User: The target is a Lar family restriction alleviation protein from Pseudomonadota, and the binder is an antibody Fv.

Target: MAKYQCPVCGFPELREAPYSDGHGSFEICQCCGFQFGVSDNDCNVTFDEWKRVWVARGMPWESSDYLKPAGWNPKEQLKIAGLWDFET

Starting design: VH: EVQLLESGPELVRLGASVKVSCKASGYDLRNYWSYWVKQSHGKSLEWIGYIAPRNGLTSYNQKFKGKATLTVDKSSSTAFMHLNSLTSEDSAVYYCARMSTGYKTGQIYEYWGQGTSVTVSS VL: DIVMTQAAPSVPVTPGESVSISCRSSKSLLKSGGYNALYWFLQRPGQSPQLLIYRASNRASGVPDRFSGSGSGTAFTLRISKVEAEDVGVYYCMQKFENPKTFGGGTKLDVK

Backbone model:
Amino acid sequence: MAKYQCPVCGFPELREAPYSDGHGSFEICQCCGFQFGVSDNDCNVTFDEWKRVWVARGMPWESSDYLKPAGWNPKEQLKIAGLWDFET
Amino acid sequence: EVQLLESGPELVRLGASVKVSCKASGYDLRNYWSYWVKQSHGKSLEWIGYIAPRNGLTSYNQKFKGKATLTVDKSSSTAFMHLNSLTSEDSAVYYCARMSTGYKTGQIYEYWGQGTSVTVSS
Amino acid sequence: DIVMTQAAPSVPVTPGESVSISCRSSKSLLKSGGYNALYWFLQRPGQSPQLLIYRASNRASGVPDRFSGSGSGTAFTLRISKVEAEDVGVYYCMQKFENPKTFGGGTKLDVK
Repeated sequence: MAKYQCPVCGFPELREAPYSDGHGSFEICQCCGFQFGVSDNDCNVTFDEWKRVWVARGMPWESSDYLKPAGWNPKEQLKIAGLWDFET
Repeated sequence: EVQLLESGPELVRLGASVKVSCKASGYDLRNYWSYWVKQSHGKSLEWIGYIAPRNGLTSYNQKFKGKATLTVDKSSSTAFMHLNSLTSEDSAVYYCARMSTGYKTGQIYEYWGQGTSVTVSS
Repeated sequence: DIVMTQAAPSVPVTPGESVSISCRSSKSLLKSGGYNALYWFLQRPGQSPQLLIYRASNRASGVPDRFSGSGSGTAFTLRISKVEAEDVGVYYCMQKFENPKTFGGGTKLDVK
């Protein structure tokens, strides 16, 4: 079963491609809470804006419906996805 | 049942501030954007801004930047709008609304509060 | 800011007739995803606004099929076939193409 990486936070287990034929999937990323086709299209928020707010809040696991994966490390997740661009 | 219940009418003095509440029931406030709209007597609707309930990300109409502050209290399932430095131009009905997100399923609803009348007197 | 113009401030209508309400935007509302970010609302007397049409042509849930939306780019139309007495109120168009979101001035449907 195909899995997709979140372009905001790097979460590797999205159920649908974030966009298909230019349309957002309407999936809410379990990890960062971004909703593809809504947060961007209806609310005009960029991936980088959402990522920076999520990081500033301490990279919380956002879903109330799905358990945080065992051993989950959000900073490493961002780095693996090439989305970490903060000075340490 | 999904409902948005706004706080009651406000009569306030020039220069004072007011905080309008919008209590959400029948849904999880964490999963929806909320927005606020002003309607002055005899005038159209003006969008004030959005707030994301989970992370508190806001976007304001520049006209209301510095005038309105939007917040959410997830524990009470209540959205708030604070208006400061009130003038007669702030006298209006203020609505809160829940933004629709069900585009894929065709279950598109927007739910609006009943409106809060704010009257600014000298 | 995108200016939304509803040229007719009111339209009289007799129940059973059909009516069209126009809305123009100062900028194209066509998103890269192929939809128009144009929305129609009805505000009945003494009530809060109600979403009728989203993304130019799609009825919101529970909205009767006598309401339909059309148009693209900068020109949009709400059509109400076989108007009923309960359709009285003010109709607003709204764009969600960019911030700030903006509304038209409204068109009052005066049902006899």

How does this design sit on the target?

Reply: The structures are computed, and every statement about binding is a prediction from a modeled interface, not a measurement. Numbering runs sequentially along each chain; antibody residues are marked heavy or light, and all others are the target's.

Heavy W33 lies against target S39, C43, V45 and W50, with heavy Y50, A52, N55 and L57 extending that largely hydrophobic patch. Heavy Y103 and K104 rest on target F26. The light chain makes mostly polar contacts around target N41 to N44, including a salt bridge from light R55 to target D42.

User: What does heavy Y50->S / light N99->S do?

Reply: Heavy Y50 sits against target C43, while light N99 grazes C43 and N44. Predicted binding is reduced. Heavy S50 has no lasting contact, light S99 only brushes N44, and hydrogen bonds to target N41 and H23 disappear, although light K96 now meets D42. Serine probably leaves a gap where the ring covers C43, but the two mutations are not separated.

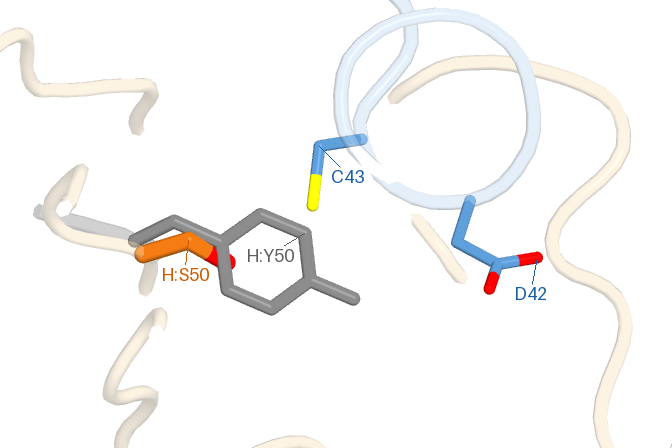
Heavy Y50->S near target D42 and C43, with the old side chain gray, the new one orange and target residues blue. In every panel, a dashed line is a polar contact in that particular model; only those that persist from model to model count as bonds in the text.

User: And heavy Y50->R / heavy T101->S / light R55->S?

Reply: The original residues touch target C43, Q35 and D42, respectively. This mutant is strongly disfavored by the calculation. No reliable bound arrangement emerges, so new contacts cannot be described. Losing an aromatic contact and a salt bridge together is a plausible cause.

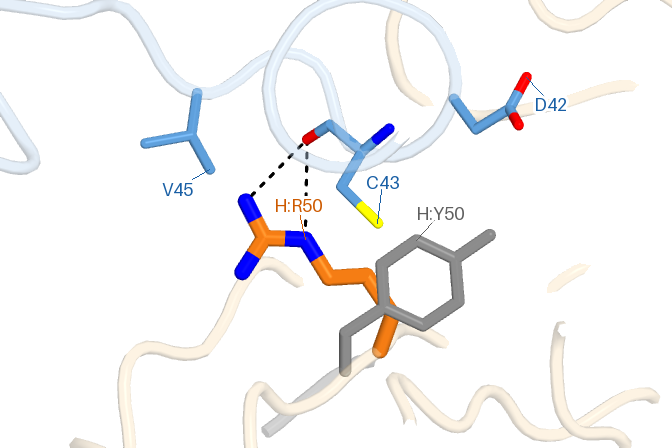
Heavy Y50->R beside target D42, C43 and V45.

User: What about light Y35->F / light R55->L?

Reply: Light Y35 leans on target N41, and light R55 pairs with D42. The combination is expected to hurt badly, and the antibody cannot be placed with confidence. Both mutations strip polar groups from a polar part of the interface, and leucine presumably cannot compensate the aspartate's charge.

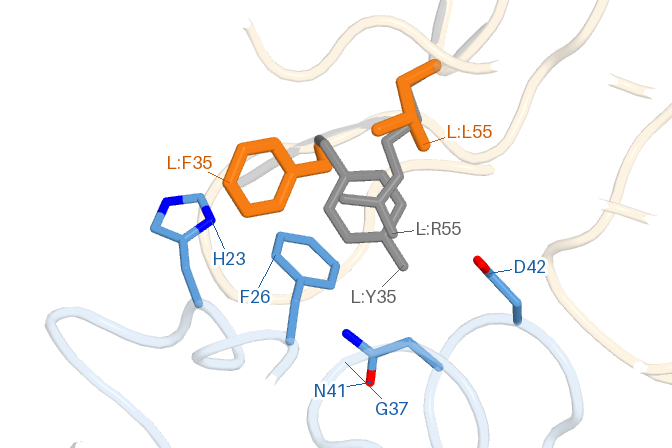
Light R55->L / light Y35->F laid onto the earlier design's pose, with target H23, F26, N41 and D42.

User: How does heavy W33->I / light Y35->H fare?

Reply: Heavy W33 spans target S39, C43, V45 and W50, and light Y35 contacts N41. Predicted binding is greatly reduced, again without a trustworthy pose. Isoleucine is probably too small to replace the broad indole ring, though the histidine may contribute.

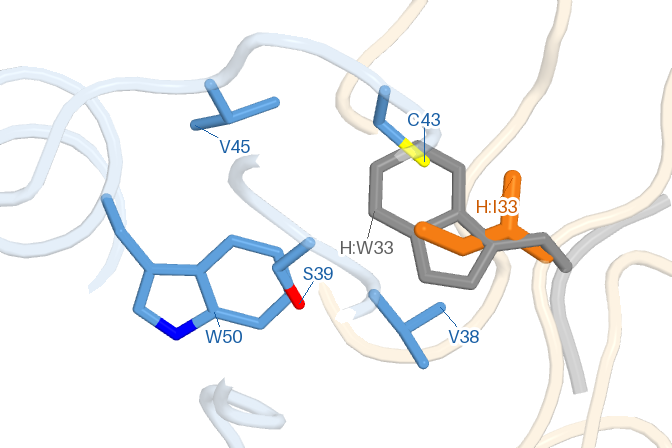
Heavy W33->I among target V38, S39, C43, V45 and W50.

User: What happens with heavy Y103->G / light G33->S?

Reply: Heavy Y103 covers target F26 and V38 and hydrogen-bonds to D42; light G33 bonds through its backbone to H23. The mutant is predicted to impair binding, so the starting design stays. Heavy G103 only skims F26, and light S33 skims G22 and N41. Heavy K104 loses target E16 and F26, and heavy M99 loses C43. New contacts from heavy T101 to Q35 and light R55 to F26 apparently do not repay those losses.

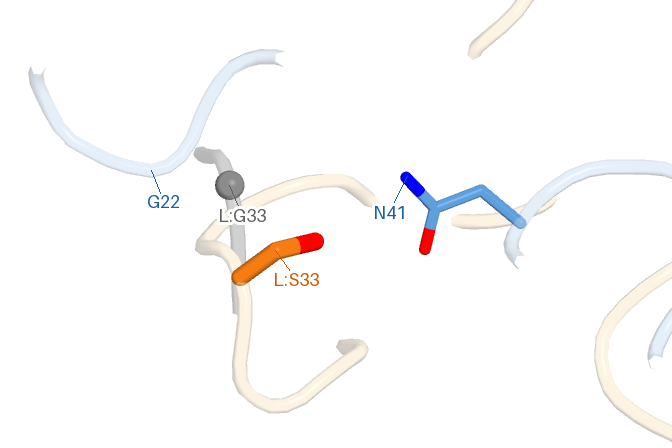
Light G33->S next to target G22 and N41.

User: And heavy R54->G / light K96->M?

Reply: Heavy R54 lies against target E62, bonds to its backbone, and makes a backbone hydrogen bond to R57. Light K96 has only glancing contact with N41, D42 and N44. Predicted binding is improved, making this the best design so far. Heavy G54 keeps the bond to R57, and light M96 settles against D42. Heavy R30 gains a bond to S64 and heavy T101 reaches F26 and V38, while heavy M99 and Y103 lose some packing. Removing a positive charge near target R57 may help, as may the methionine's fit.

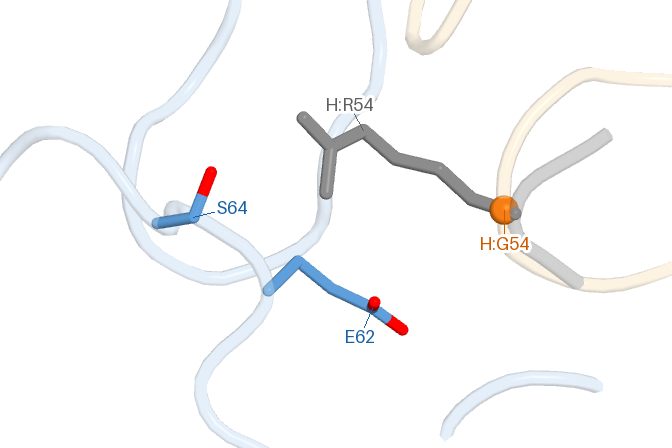
Heavy R54->G with target E62 and S64.

User: From there, what does heavy R30->K / heavy N55->I do?

Reply: Heavy R30 bonds to target S64 and pairs with D65; heavy N55 rests on W50, V53 and R57. The calculation favors this mutant, and both mutations carry forward. Heavy K30 has no stable contact in this model, but heavy I55 nestles among target W50, V53, W54 and E62 and takes over the backbone bond to R57. Heavy K74 also no longer sits close to the like-charged R57. A branched hydrocarbon likely suits these tryptophans and valine better than an amide does.

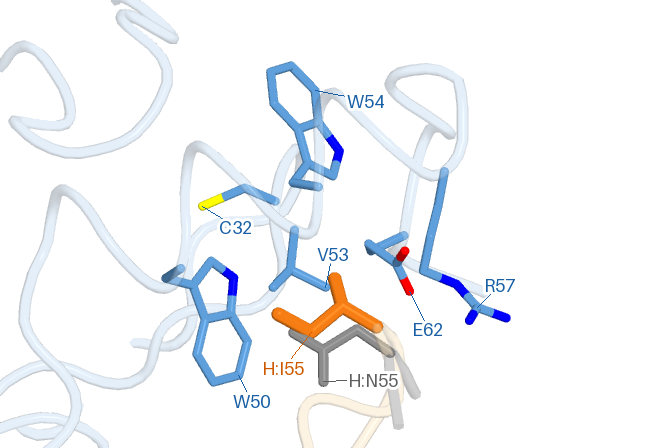
Heavy N55->I among target W50, V53, W54, R57 and E62.

User: What about light R55->I / light E98->P?

Reply: Light R55 touches target F26 and forms the D42 salt bridge, while light E98 just reaches N44. This is predicted to impair binding severely, and no dependable complex results. All three mutants replacing light R55 behave this way, which implicates the salt bridge, although each carries other mutations and proline could distort its loop.

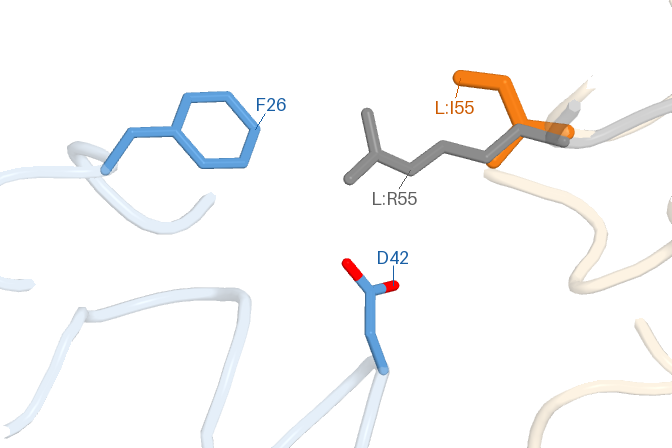
Light R55->I laid onto the earlier design's pose, beside target F26 and D42.

User: How about heavy S100->V / heavy T101->V?

Reply: Heavy S100 has no persistent target contact. Heavy T101 meets F26 and V38 and makes a backbone bond to Q35. The pair is expected to help and joins the best design so far. Heavy V101 retains the Q35 bond and V38 contact, while heavy V100 stays off the target. Exchanging a hydroxyl for a methyl may suit target V38, and the valines may steady the loop, but no added contact explains the gain.

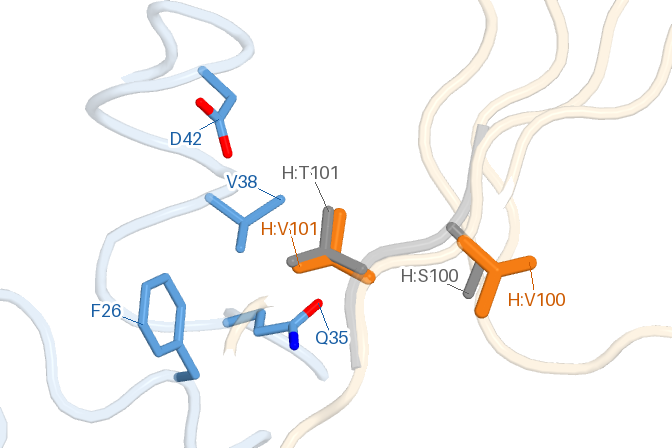
Heavy T101->V / heavy S100->V near target F26, Q35, V38 and D42.

User: And heavy G54->S / light G33->N?

Reply: Heavy G54 grazes target E62, and light G33 has its backbone bond to H23. The mutant is disfavored by the calculation and is dropped. Heavy S54 brushes W50 and E62; light N33 keeps the H23 bond and adds contact with N41. Heavy L57 trades target E49 for W50, and heavy V101 and Y103 gain target F26. These contacts do not account for the decline.

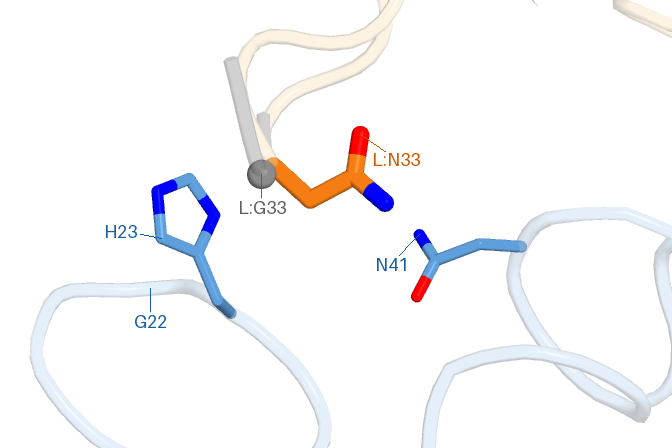
Light G33->N beside target G22, H23 and N41.

User: What does heavy K30->T / light F97->Y do?

Reply: In the best design so far, heavy K30 forms a salt bridge with target D65, and light F97 lightly touches N44. Predicted binding is reduced. Light Y97 gains a backbone bond to N44, but heavy T30 holds no contact. Threonine is short and uncharged, so the missing ion pair may be the cost.

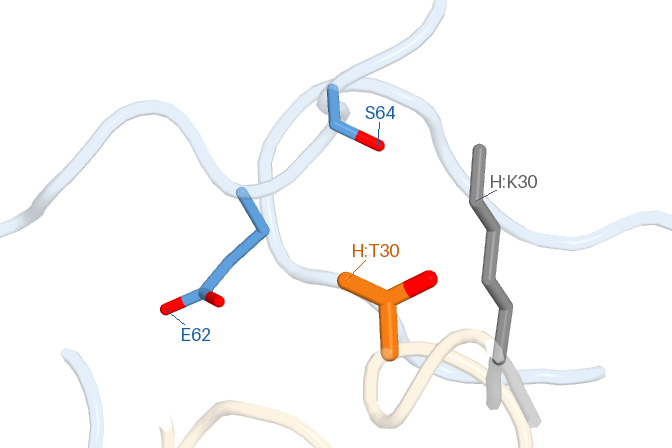
Heavy K30->T near target E62 and S64, with the old binder laid onto the new pose.

User: What about heavy W33->R / heavy M99->W?

Reply: Heavy W33 still covers target S39, C43, V45 and W50, while heavy M99 skims V38 and C43. These mutations are expected to hurt greatly. Heavy R33 bonds to Q35 and S39 and touches C43, but leaves V45 and W50. Heavy W99 lies against V38, D42 and C43. Hydrogen bonds to target C43 and N44 vanish as one to E16 appears. A tryptophan elsewhere seemingly cannot make up for putting a charge at the hydrophobic patch.

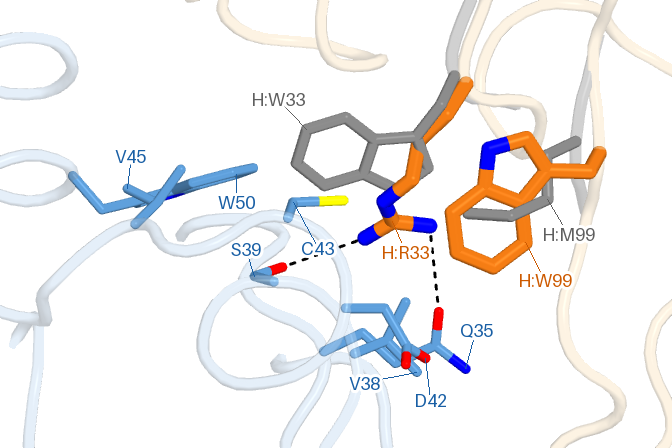
Heavy W33->R / heavy M99->W with target Q35, V38, S39, D42, C43, V45 and W50.

User: How does heavy E110->F / light G33->N / light K101->H fare?

Reply: Heavy E110 has no regular target partner, light G33 bonds to H23, and light K101 bonds to the backbone of D42. The mutant is predicted to improve binding and becomes the best design so far. Light N33 keeps H23 and adds N41, light H101 grazes N44, and heavy F110 remains off the target. Light N99 gains a bond to N44, while light Y39 loses one to D42. Light G33->N also appears in a disfavored mutant, so the benefit may depend on its companions, perhaps through loop positioning.

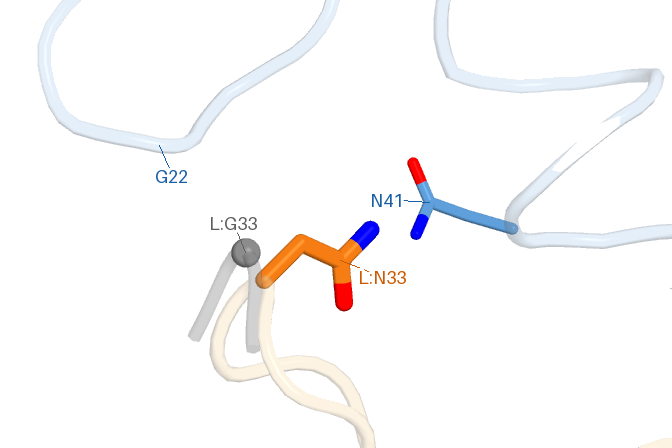
Light G33->N with target G22 and N41.

User: And heavy N31->H / heavy G102->E?

Reply: Heavy N31 rests on target I28, and heavy G102 brushes F26 and Q35. Predicted binding is essentially unchanged, so neither mutation is kept. Heavy H31 retains I28 and bonds to the backbone of target G33, heavy E102 stays marginal, and heavy Y103 gains E16, F26 and E27. The added polar contacts may merely replace bonds to water.

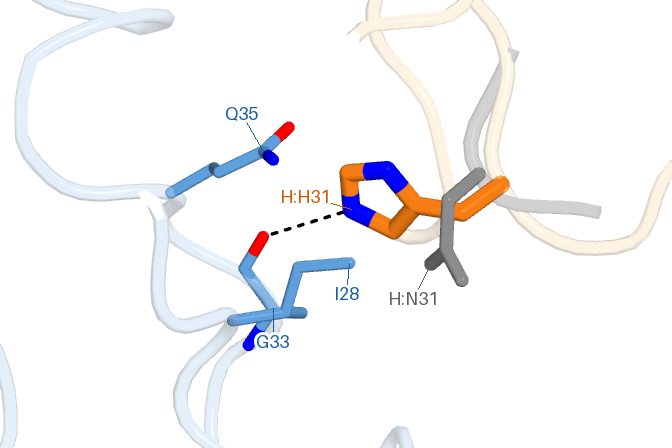
Heavy N31->H near target I28, G33 and Q35.

User: What happens with heavy G54->S / light Y35->I?

Reply: Heavy G54 only skims target E62, as light Y35 now does H23 and F26. The calculation is about neutral, and the best design so far stands. Heavy S54 presses against E62, light I35 grazes H23, and light N33 loses its N41 contact. Small gains and losses may cancel.

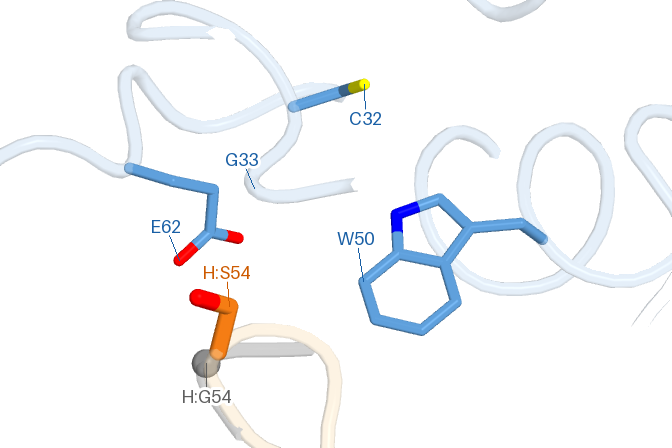
Heavy G54->S beside target C32, G33, W50 and E62.

User: What about heavy D28->T / light Y35->I?

Reply: Heavy D28 makes no consistent contact, and light Y35 brushes target H23 and F26. Predicted binding is again about unchanged, and the mutations are not retained. Heavy T28 stays clear of the target, light I35 just reaches H23, and light N33 again loses N41. Both mutated positions appear peripheral in this design.

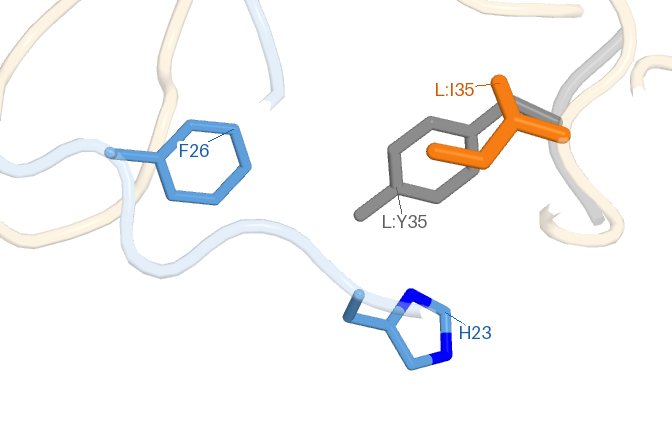
Light Y35->I next to target H23 and F26.

User: Which design is best overall, and what does this target want from a binder?

Reply: The best carries heavy R30->K / R54->G / N55->I / S100->V / T101->V / E110->F and light G33->N / K96->M / K101->H. Its predicted binding is greatly improved over the start, and its interface is modeled with confidence.

Final design: VH: EVQLLESGPELVRLGASVKVSCKASGYDLKNYWSYWVKQSHGKSLEWIGYIAPGIGLTSYNQKFKGKATLTVDKSSSTAFMHLNSLTSEDSAVYYCARMVVGYKTGQIYFYWGQGTSVTVSS VL: DIVMTQAAPSVPVTPGESVSISCRSSKSLLKSNGYNALYWFLQRPGQSPQLLIYRASNRASGVPDRFSGSGSGTAFTLRISKVEAEDVGVYYCMQMFENPHTFGGGTKLDVK

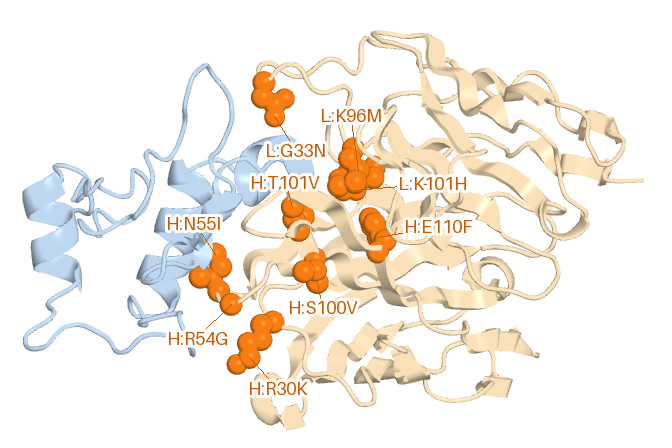
The whole final complex, with the target pale blue, the binder pale orange and side chains that differ from the start as orange spheres.

The predictions favor hydrophobic cover over target C43, V45, W50, V53 and W54: large aromatics at heavy W33 and Y50, and branched aliphatic side chains at heavy I55 and L57. Heavy V101 adds a small nonpolar contact with target V38 and a backbone bond to Q35.

Around that core, they favor positive partners for the target's acids: light R55 for D42 above all, then heavy K30 for D65 and heavy K74 for E62. Light K31, N33, M96 and N99 supply hydrogen bonds to target H23, N41 and N44, several through backbone atoms.

They disfavor mutants that shrink or charge heavy W33 or Y50, remove the charge of light R55, or cut heavy Y103 down to glycine, while heavy D28 and light Y35 look tolerant in the final design. Because every mutant combines mutations, these preferences are inferences, and extra contacts alone do not ensure better predicted binding.